# Tuning a minibinder against a ComF family protein

The binder covered a largely helical surface of its target, a ComF family protein, where hydrophobic side chains lay among charged ones, beside a stretch of strand and loop. All structures and binding outcomes here came from computation rather than experiment.

Target sequence: MPYCSKCGGPIEGKCPRCREKLAFDRARGAFLYEGIVREIISLFKYQGQRKLSDLLAPYLLKPLSELGKPDFIVPLPLHPAKRRKRGFSQTEFLARSLSKLSGLPVRAPLIRVKNTKPQVKLPVEERKNNVRGAFALKEKERIKGKKVILIDDVMTTGHTLSEAARLLKRSGASPVYALVVAIGSMR

Starting binder sequence: MDLRKILYRFVKMFFSGNIEYYYAPPGAREFWRENKDEFEEKFENGSDEELLEFLSDNAKEIMK

This is the structural model for those sequences.
Amino acid sequence: MPYCSKCGGPIEGKCPRCREKLAFDRARGAFLYEGIVREIISLFKYQGQRKLSDLLAPYLLKPLSELGKPDFIVPLPLHPAKRRKRGFSQTEFLARSLSKLSGLPVRAPLIRVKNTKPQVKLPVEERKNNVRGAFALKEKERIKGKKVILIDDVMTTGHTLSEAARLLKRSGASPVYALVVAIGSMR
Amino acid sequence: MDLRKILYRFVKMFFSGNIEYYYAPPGAREFWRENKDEFEEKFENGSDEELLEFLSDNAKEIMK
Repeated sequence: MPYCSKCGGPIEGKCPRCREKLAFDRARGAFLYEGIVREIISLFKYQGQRKLSDLLAPYLLKPLSELGKPDFIVPLPLHPAKRRKRGFSQTEFLARSLSKLSGLPVRAPLIRVKNTKPQVKLPVEERKNNVRGAFALKEKERIKGKKVILIDDVMTTGHTLSEAARLLKRSGASPVYALVVAIGSMR
Repeated sequence: MDLRKILYRFVKMFFSGNIEYYYAPPGAREFWRENKDEFEEKFENGSDEELLEFLSDNAKEIMK
């Protein structure tokens, strides 16, 4: 199956994701976001099973190798209200599990300032606006000149990751890549 | 949402050979097939924690 060299998603012809001028320089994922993978991602988000991150993180090692070694990895933050309600952040768990396997340091320079609807529940055409302005930076000076990989559980249109990447790049990170458990179709 | 049912179906995804993506792990289908009896025993007799640890250890082996 042909894959987009930038976003890592399956394509036939031109990549619809790349038409959106996404701010990250490259993305990779371990699985297609379909079938049982959708269910395991849902379980990962909502049931607080830290051991699920230990199960999923090994599958990130190969797509990570294609991105190359960053200075650090950055879990995409949850909104603080969701963090408090769930009692955990699945992306923090995933980044920590990957850090143990890879030796890569973890940093969390981003906070989520907008409590947005889950992207997978929205029509594709609404997803860009849903996440506009969703993030802010806490630690701008630690980012300048750094190669960064954003960690998330799923990428569909890429707009959430693009918003985070745009902010990191404005603060001098370069390149900014994304690494996800699952990549969705643009359908 | 049933953790064990989802995990069983996740592992069965590798048996079906329908993982055609960037990093469908090379040999994963064969690895899971060769270890099927051990997986079935863990699904039958292990605790949720034991099952998750077993699956994560096998994922590390597959992705080496």

The 64-residue minibinder met this surface with its first helix, its third helix and the loop carrying its residues 21 to 23. Substitutions always refer to the binder. Each variant was built on and compared with the incumbent, the best design up to that point.

## 1. Phe10→Asp

Phe10, in the first helix, packed against the target's Phe31, Ile40 and Tyr59. The predicted effect of Phe10→Asp was to weaken binding greatly, and it was discarded. No reliable pose emerged, probably because a short, charged side chain could neither fill this hydrophobic site nor afford to lose its surrounding water.

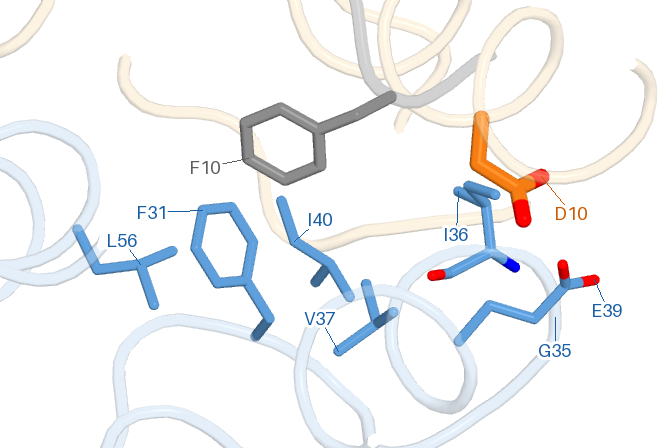
Phe10→Asp laid onto the earlier pose near target Phe31 and Ile40, with the old side chain gray, the new one orange and target residues blue. Here and below, any dashes link polar atoms that lie close in one sampled model; the description keeps to bonds found in a majority of the models.

## 2. Tyr21→Leu

Tyr21, in the loop, lay against target Tyr3 and made a backbone hydrogen bond to it. With Tyr21→Leu, predicted binding held steady, so tyrosine stayed. Leucine contacted target Phe31 instead, perhaps trading one modest interaction for another.

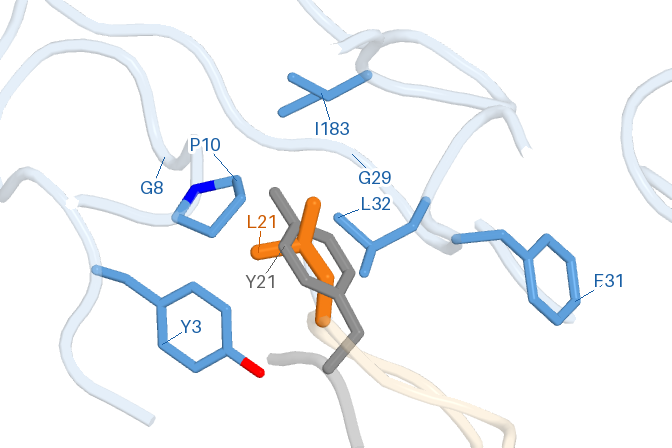
Tyr21→Leu near target Tyr3 and Phe31.

## 3. Leu52→Arg

The binder's Leu52, in the third helix, rested on the target's Lys51 and Leu52. With arginine there, the binder was predicted to bind far worse, and the variant was dropped. It could not be placed with confidence. A positive charge beside a lysine and a leucine plausibly brought repulsion while spoiling nonpolar packing.

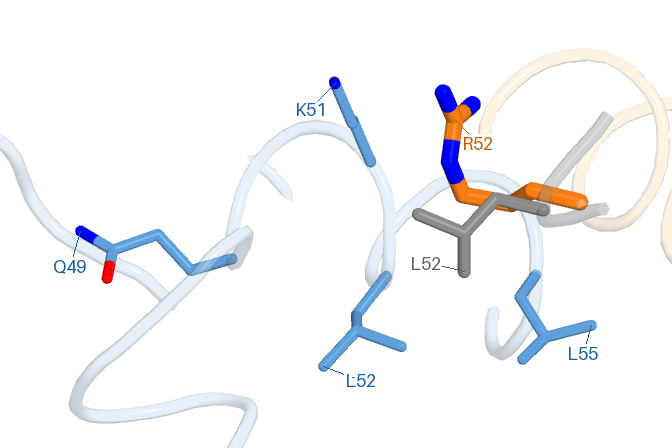
Leu52→Arg near the target's Lys51, Leu52 and Leu55.

## 4. Tyr22→Leu

The loop residue Tyr22 touched only target Tyr3. There was reason to expect stronger binding from Tyr22→Leu, and this variant became the incumbent.

Leucine kept that contact, added target Ala30 and Leu32, and formed a backbone-to-backbone hydrogen bond with Ala30. Binder Glu20 gained a similar bond with target Leu32, and binder Tyr21 reached target Tyr59, although contacts with target Val37 and Arg28 were lost. The smaller side chain probably let the loop settle close enough to pair backbones with the target.

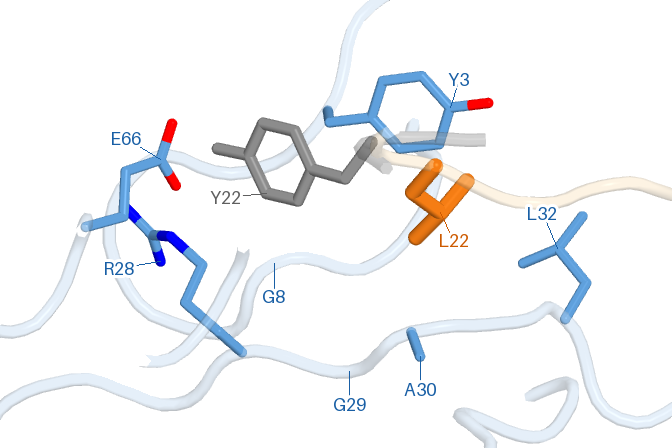
Tyr22→Leu near target Tyr3, Ala30 and Leu32.

## 5. Leu55→Val

The binder's Leu55, in the third helix, packed against the target's own Leu55. For predicted binding, Leu55→Val was harmful, and leucine remained. Valine still reached the same partner, but binder Ser56 lost its packing against target Asp54. A shorter, β-branched residue, less suited to a helix, may have loosened the local fit.

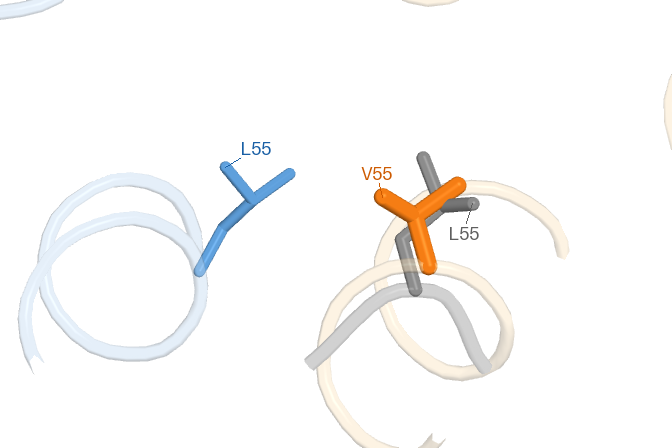
Leu55→Val facing the target's Leu55.

## 6. Phe10→Lys

Phe10 still sat among target Phe31, Ile40 and Tyr59. What lysine did there was sharply weaken predicted binding, leaving the incumbent in place. No dependable pose was found. Since both charges had now fared badly, the likely problem was burying any charge in place of the ring.

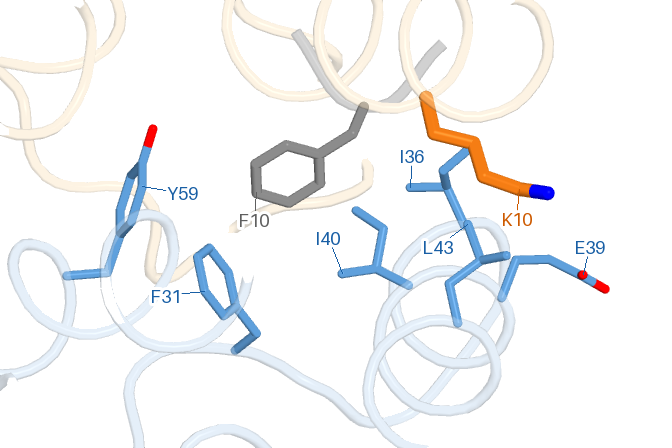
Phe10→Lys near target Phe31, Ile40 and Tyr59.

## 7. Lys64→Arg

Lys64, the binder's C-terminal residue, only grazed target Lys62. Predicted binding held with Lys64→Arg, which was not adopted. Arginine was just as loosely engaged, and exchanging similar charges at the periphery apparently mattered little.

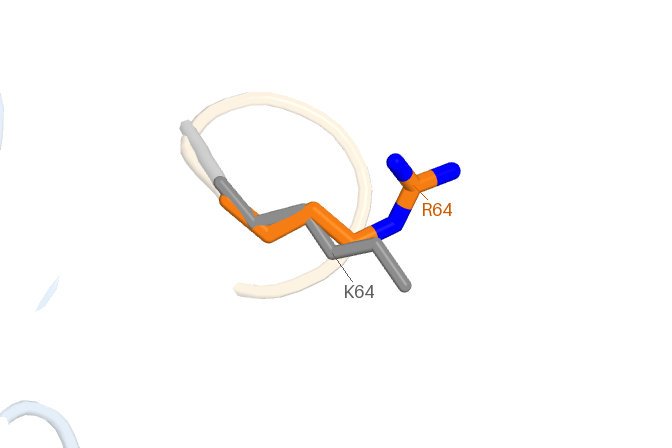
Lys64→Arg, with no target residue close enough to be drawn.

## 8. Leu3→Pro

Leu3, at the start of the first helix, brushed the target's Leu43 and Leu52. With proline there, the binder was expected to bind about equally well, and the incumbent stood. Proline packed against target Leu43. It was probably tolerated because a helix's first turn does not need the backbone NH that proline lacks.

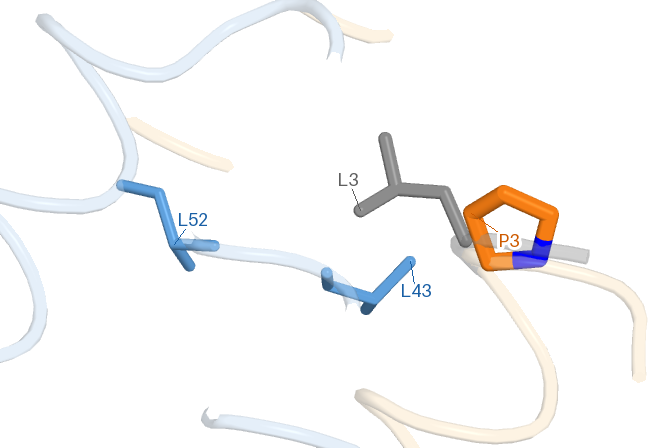
Leu3→Pro near the target's Leu43 and Leu52.

## 9. Ile6→Val/Glu20→Ser/Gly46→Ala

Ile6, in the first helix, contacted target Glu39, Ile40 and Leu43. Glu20 lay against target Leu32 and shared a backbone hydrogen bond with it, while Gly46, in another loop, had no lasting target contact. Together the substitutions were expected to make binding stronger, and all three entered the incumbent.

Val6 kept the same partners, and Ala46 stayed off the interface. Ser20 retained its hold on target Leu32 and added packing and a hydrogen bond with target Glu34. Binder Ser56 also gained a hydrogen bond to the backbone of target Leu55. Replacing an acid near Glu34 with a hydrogen-bond donor may have helped, but no substitution could be credited separately.

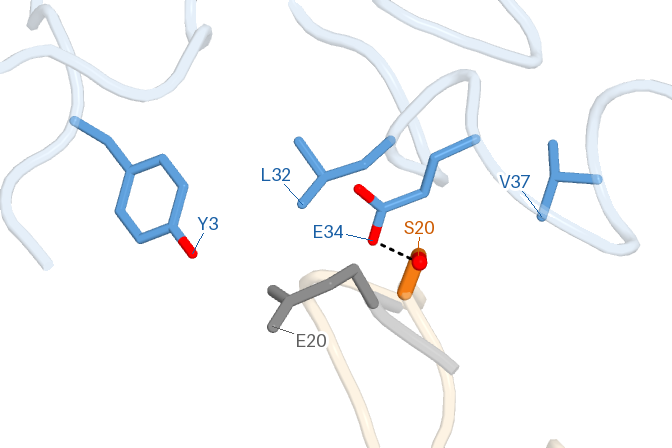
Glu20→Ser near target Leu32 and Glu34.

## 10. Phe10→Tyr/Ala28→Met/Leu52→Val

Phe10 occupied its site among target Phe31, Ile40 and Tyr59. Ala28, in the second helix, had no stable target contact, and binder Leu52 touched target Lys51. The combination was very harmful to predicted binding and was set aside.

Tyr10 now lay against the target's Leu43, Gly48, Leu52 and Leu55, indicating a different pose, and neither Met28 nor Val52 made lasting contact. The added hydroxyl or the shortened residue 52 could have unseated the binder, but this variant could not separate the causes.

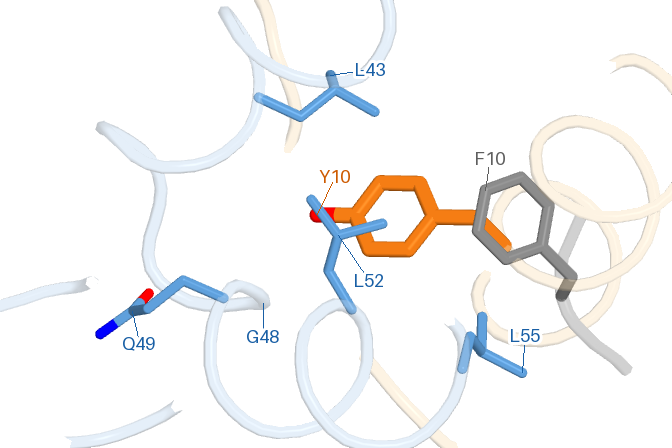
Phe10→Tyr near the target's Leu43, Leu52 and Leu55, with the old binder laid onto the new pose.

## 11. Lys60→Ala

Lys60, in the third helix, packed against target Pro58 and Leu101. Lys60→Ala left predicted binding essentially as it was, so lysine was retained. Alanine touched only Pro58, suggesting that neither the charge nor the reach to Leu101 contributed much.

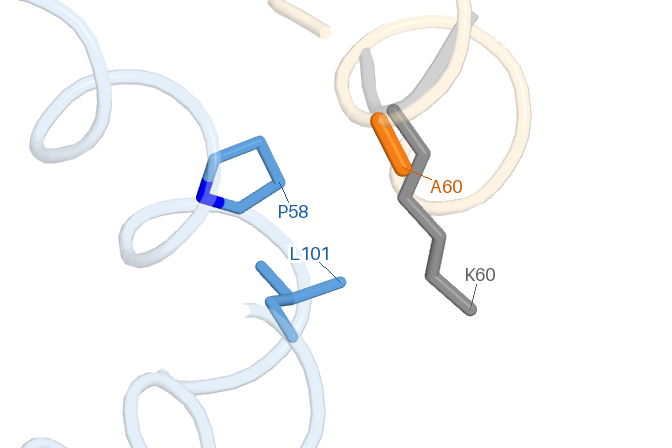
Lys60→Ala near target Pro58 and Leu101.

## 12. Phe14→Met/Ser20→Pro/Tyr23→Phe

Phe14, in the first helix, touched target Tyr59. Ser20 engaged target Leu32 and Glu34, while Tyr23 lay against target Ala30, Lys62, Pro63 and Glu66, hydrogen-bonding to the last. With all three replaced, predicted binding worsened, and none was kept.

Met14 contacted target Phe31 and Tyr59. Pro20 preserved the backbone bond and reached target Val37, but lost the hydrogen bond to Glu34. Phe23 lost the Glu66 bond and the Ala30 contact, and binder Tyr21 parted from target Ala30 and Tyr59. Removing two hydroxyls that served target glutamates was a plausible cause, though neither was tested alone.

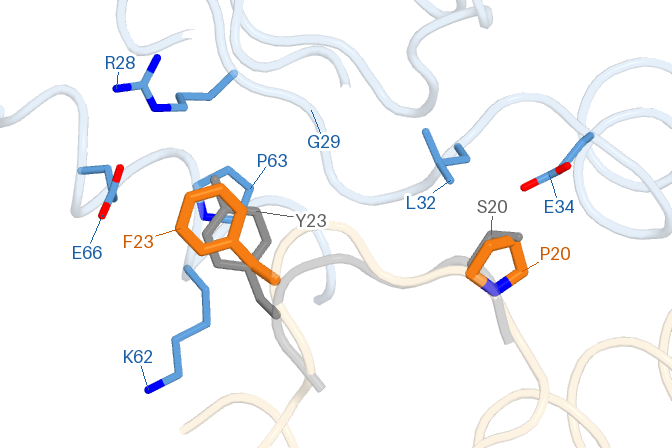
Tyr23→Phe and Ser20→Pro near target Leu32, Glu34, Pro63 and Glu66.

## 13. Glu49→Asp

Glu49, in the third helix, rested against target Lys51. With aspartate, the binder was predicted to bind about as well, and the incumbent was unchanged. The shorter acid kept the contact, so side-chain length seemed unimportant here.

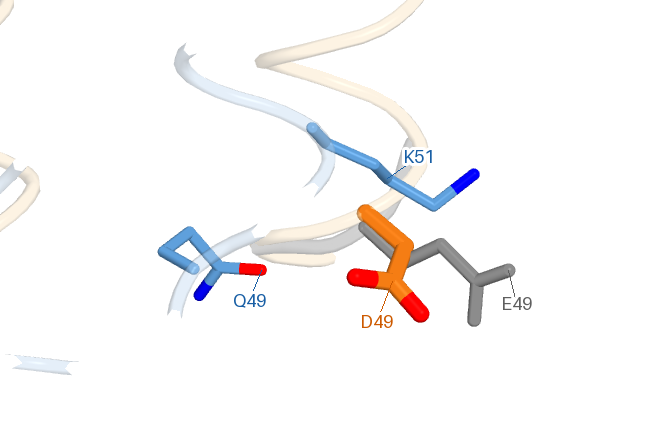
Glu49→Asp near target Gln49 and Lys51.

## 14. Phe10→Lys

This substitution recurred on the newer incumbent, where Phe10 still contacted target Phe31, Ile40 and Tyr59. Binding was again expected to be much weaker, and phenylalanine stayed. No trustworthy pose appeared, suggesting that gains elsewhere could not offset a charge at this site.

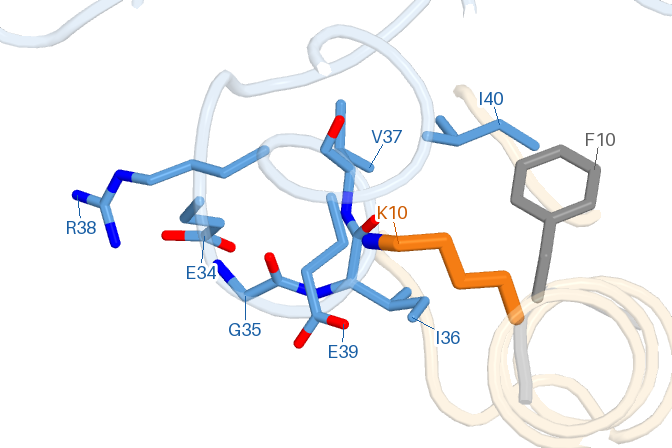
Phe10→Lys laid onto the earlier pose near target Ile36, Val37 and Ile40.

## 15. Arg9→Ala

Arg9, in the first helix, touched target Ile36 and formed a salt bridge with target Glu39. For predicted binding, Arg9→Ala was largely inconsequential, and it was not carried forward. Alanine kept the Ile36 contact but lost the bridge. Salt bridges open to water often add little, which may have applied here.

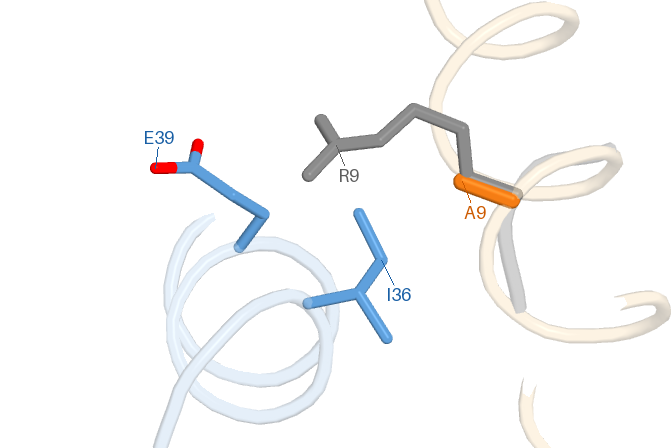
Arg9→Ala near target Ile36 and Glu39.

## 16. Ala28→Met

Ala28, in the second helix, still had no persistent target contact. On its own, Ala28→Met strengthened predicted binding, and the variant became the incumbent.

Methionine only skimmed target Tyr59, but binder Met13, Phe14 and Leu22 all gained contact with target Phe31, while Ser20 lost its packing against target Leu32. The larger side chain may have supported the interface from behind. The result also pointed to the other two substitutions as the likelier trouble in variant 10.

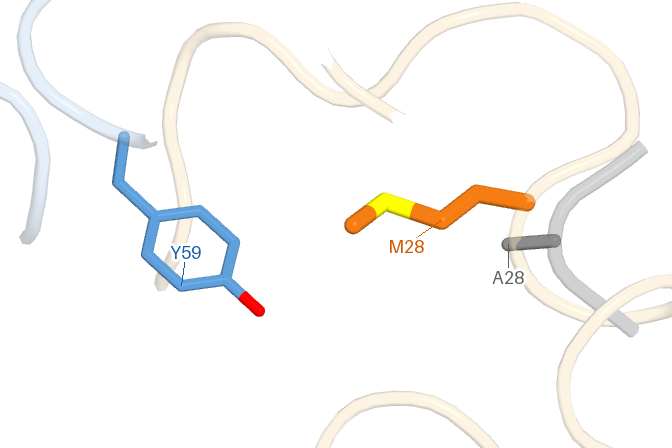
Ala28→Met near target Tyr59.

## 17. Lys60→Gln

Lys60 still lay against target Pro58 and Leu101. Predicted binding held with Lys60→Gln, and the incumbent remained. Glutamine kept both contacts and, like alanine, suggested that the charge was dispensable.

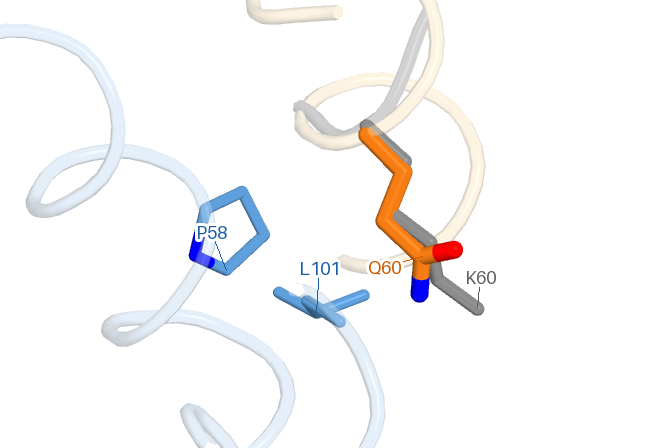
Lys60→Gln near target Pro58 and Leu101.

## The resulting design

The best design was variant 16, carrying Ile6→Val/Glu20→Ser/Tyr22→Leu/Ala28→Met/Gly46→Ala. It was predicted to bind far better than the starting design, through a confidently modelled interface.

Final binder sequence: MDLRKVLYRFVKMFFSGNISYLYAPPGMREFWRENKDEFEEKFENASDEELLEFLSDNAKEIMK

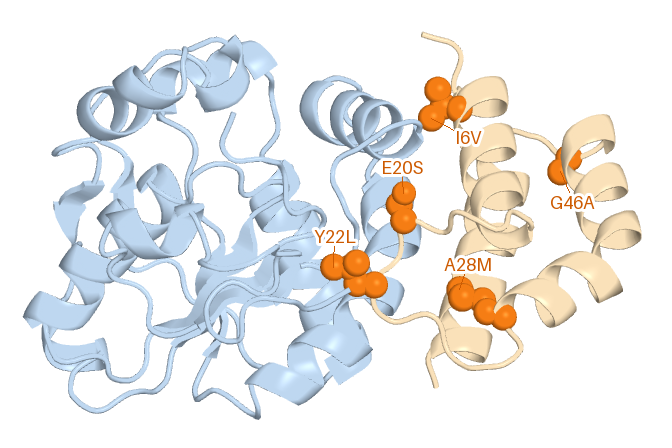
The final complex, with the target pale blue, the binder pale orange and side chains that differ from the start as orange spheres.

## What the target wanted

The predictions favored a hydrophobic center, with binder Phe10 against target Phe31, Ile40 and Tyr59, flanked by Val6, Met13 and Phe14. Methionine at binder position 28 was preferred to alanine despite little direct contact. In the third helix, leucine was favored at binder positions 52 and 55.

In the loop, they favored Leu22 and backbone pairing with target Ala30 and Leu32. The hydroxyls of binder Ser20 and Tyr23 suited target Glu34 and Glu66, although that evidence came from combined substitutions.

Binder positions 3, 9, 21, 49, 60 and 64 tolerated the replacements tried, without clear gain. The predictions argued against either charge at position 10, arginine at 52, valine at 55 and, less certainly, tyrosine at 10, valine at 52 or stripping the hydroxyls from positions 20 and 23.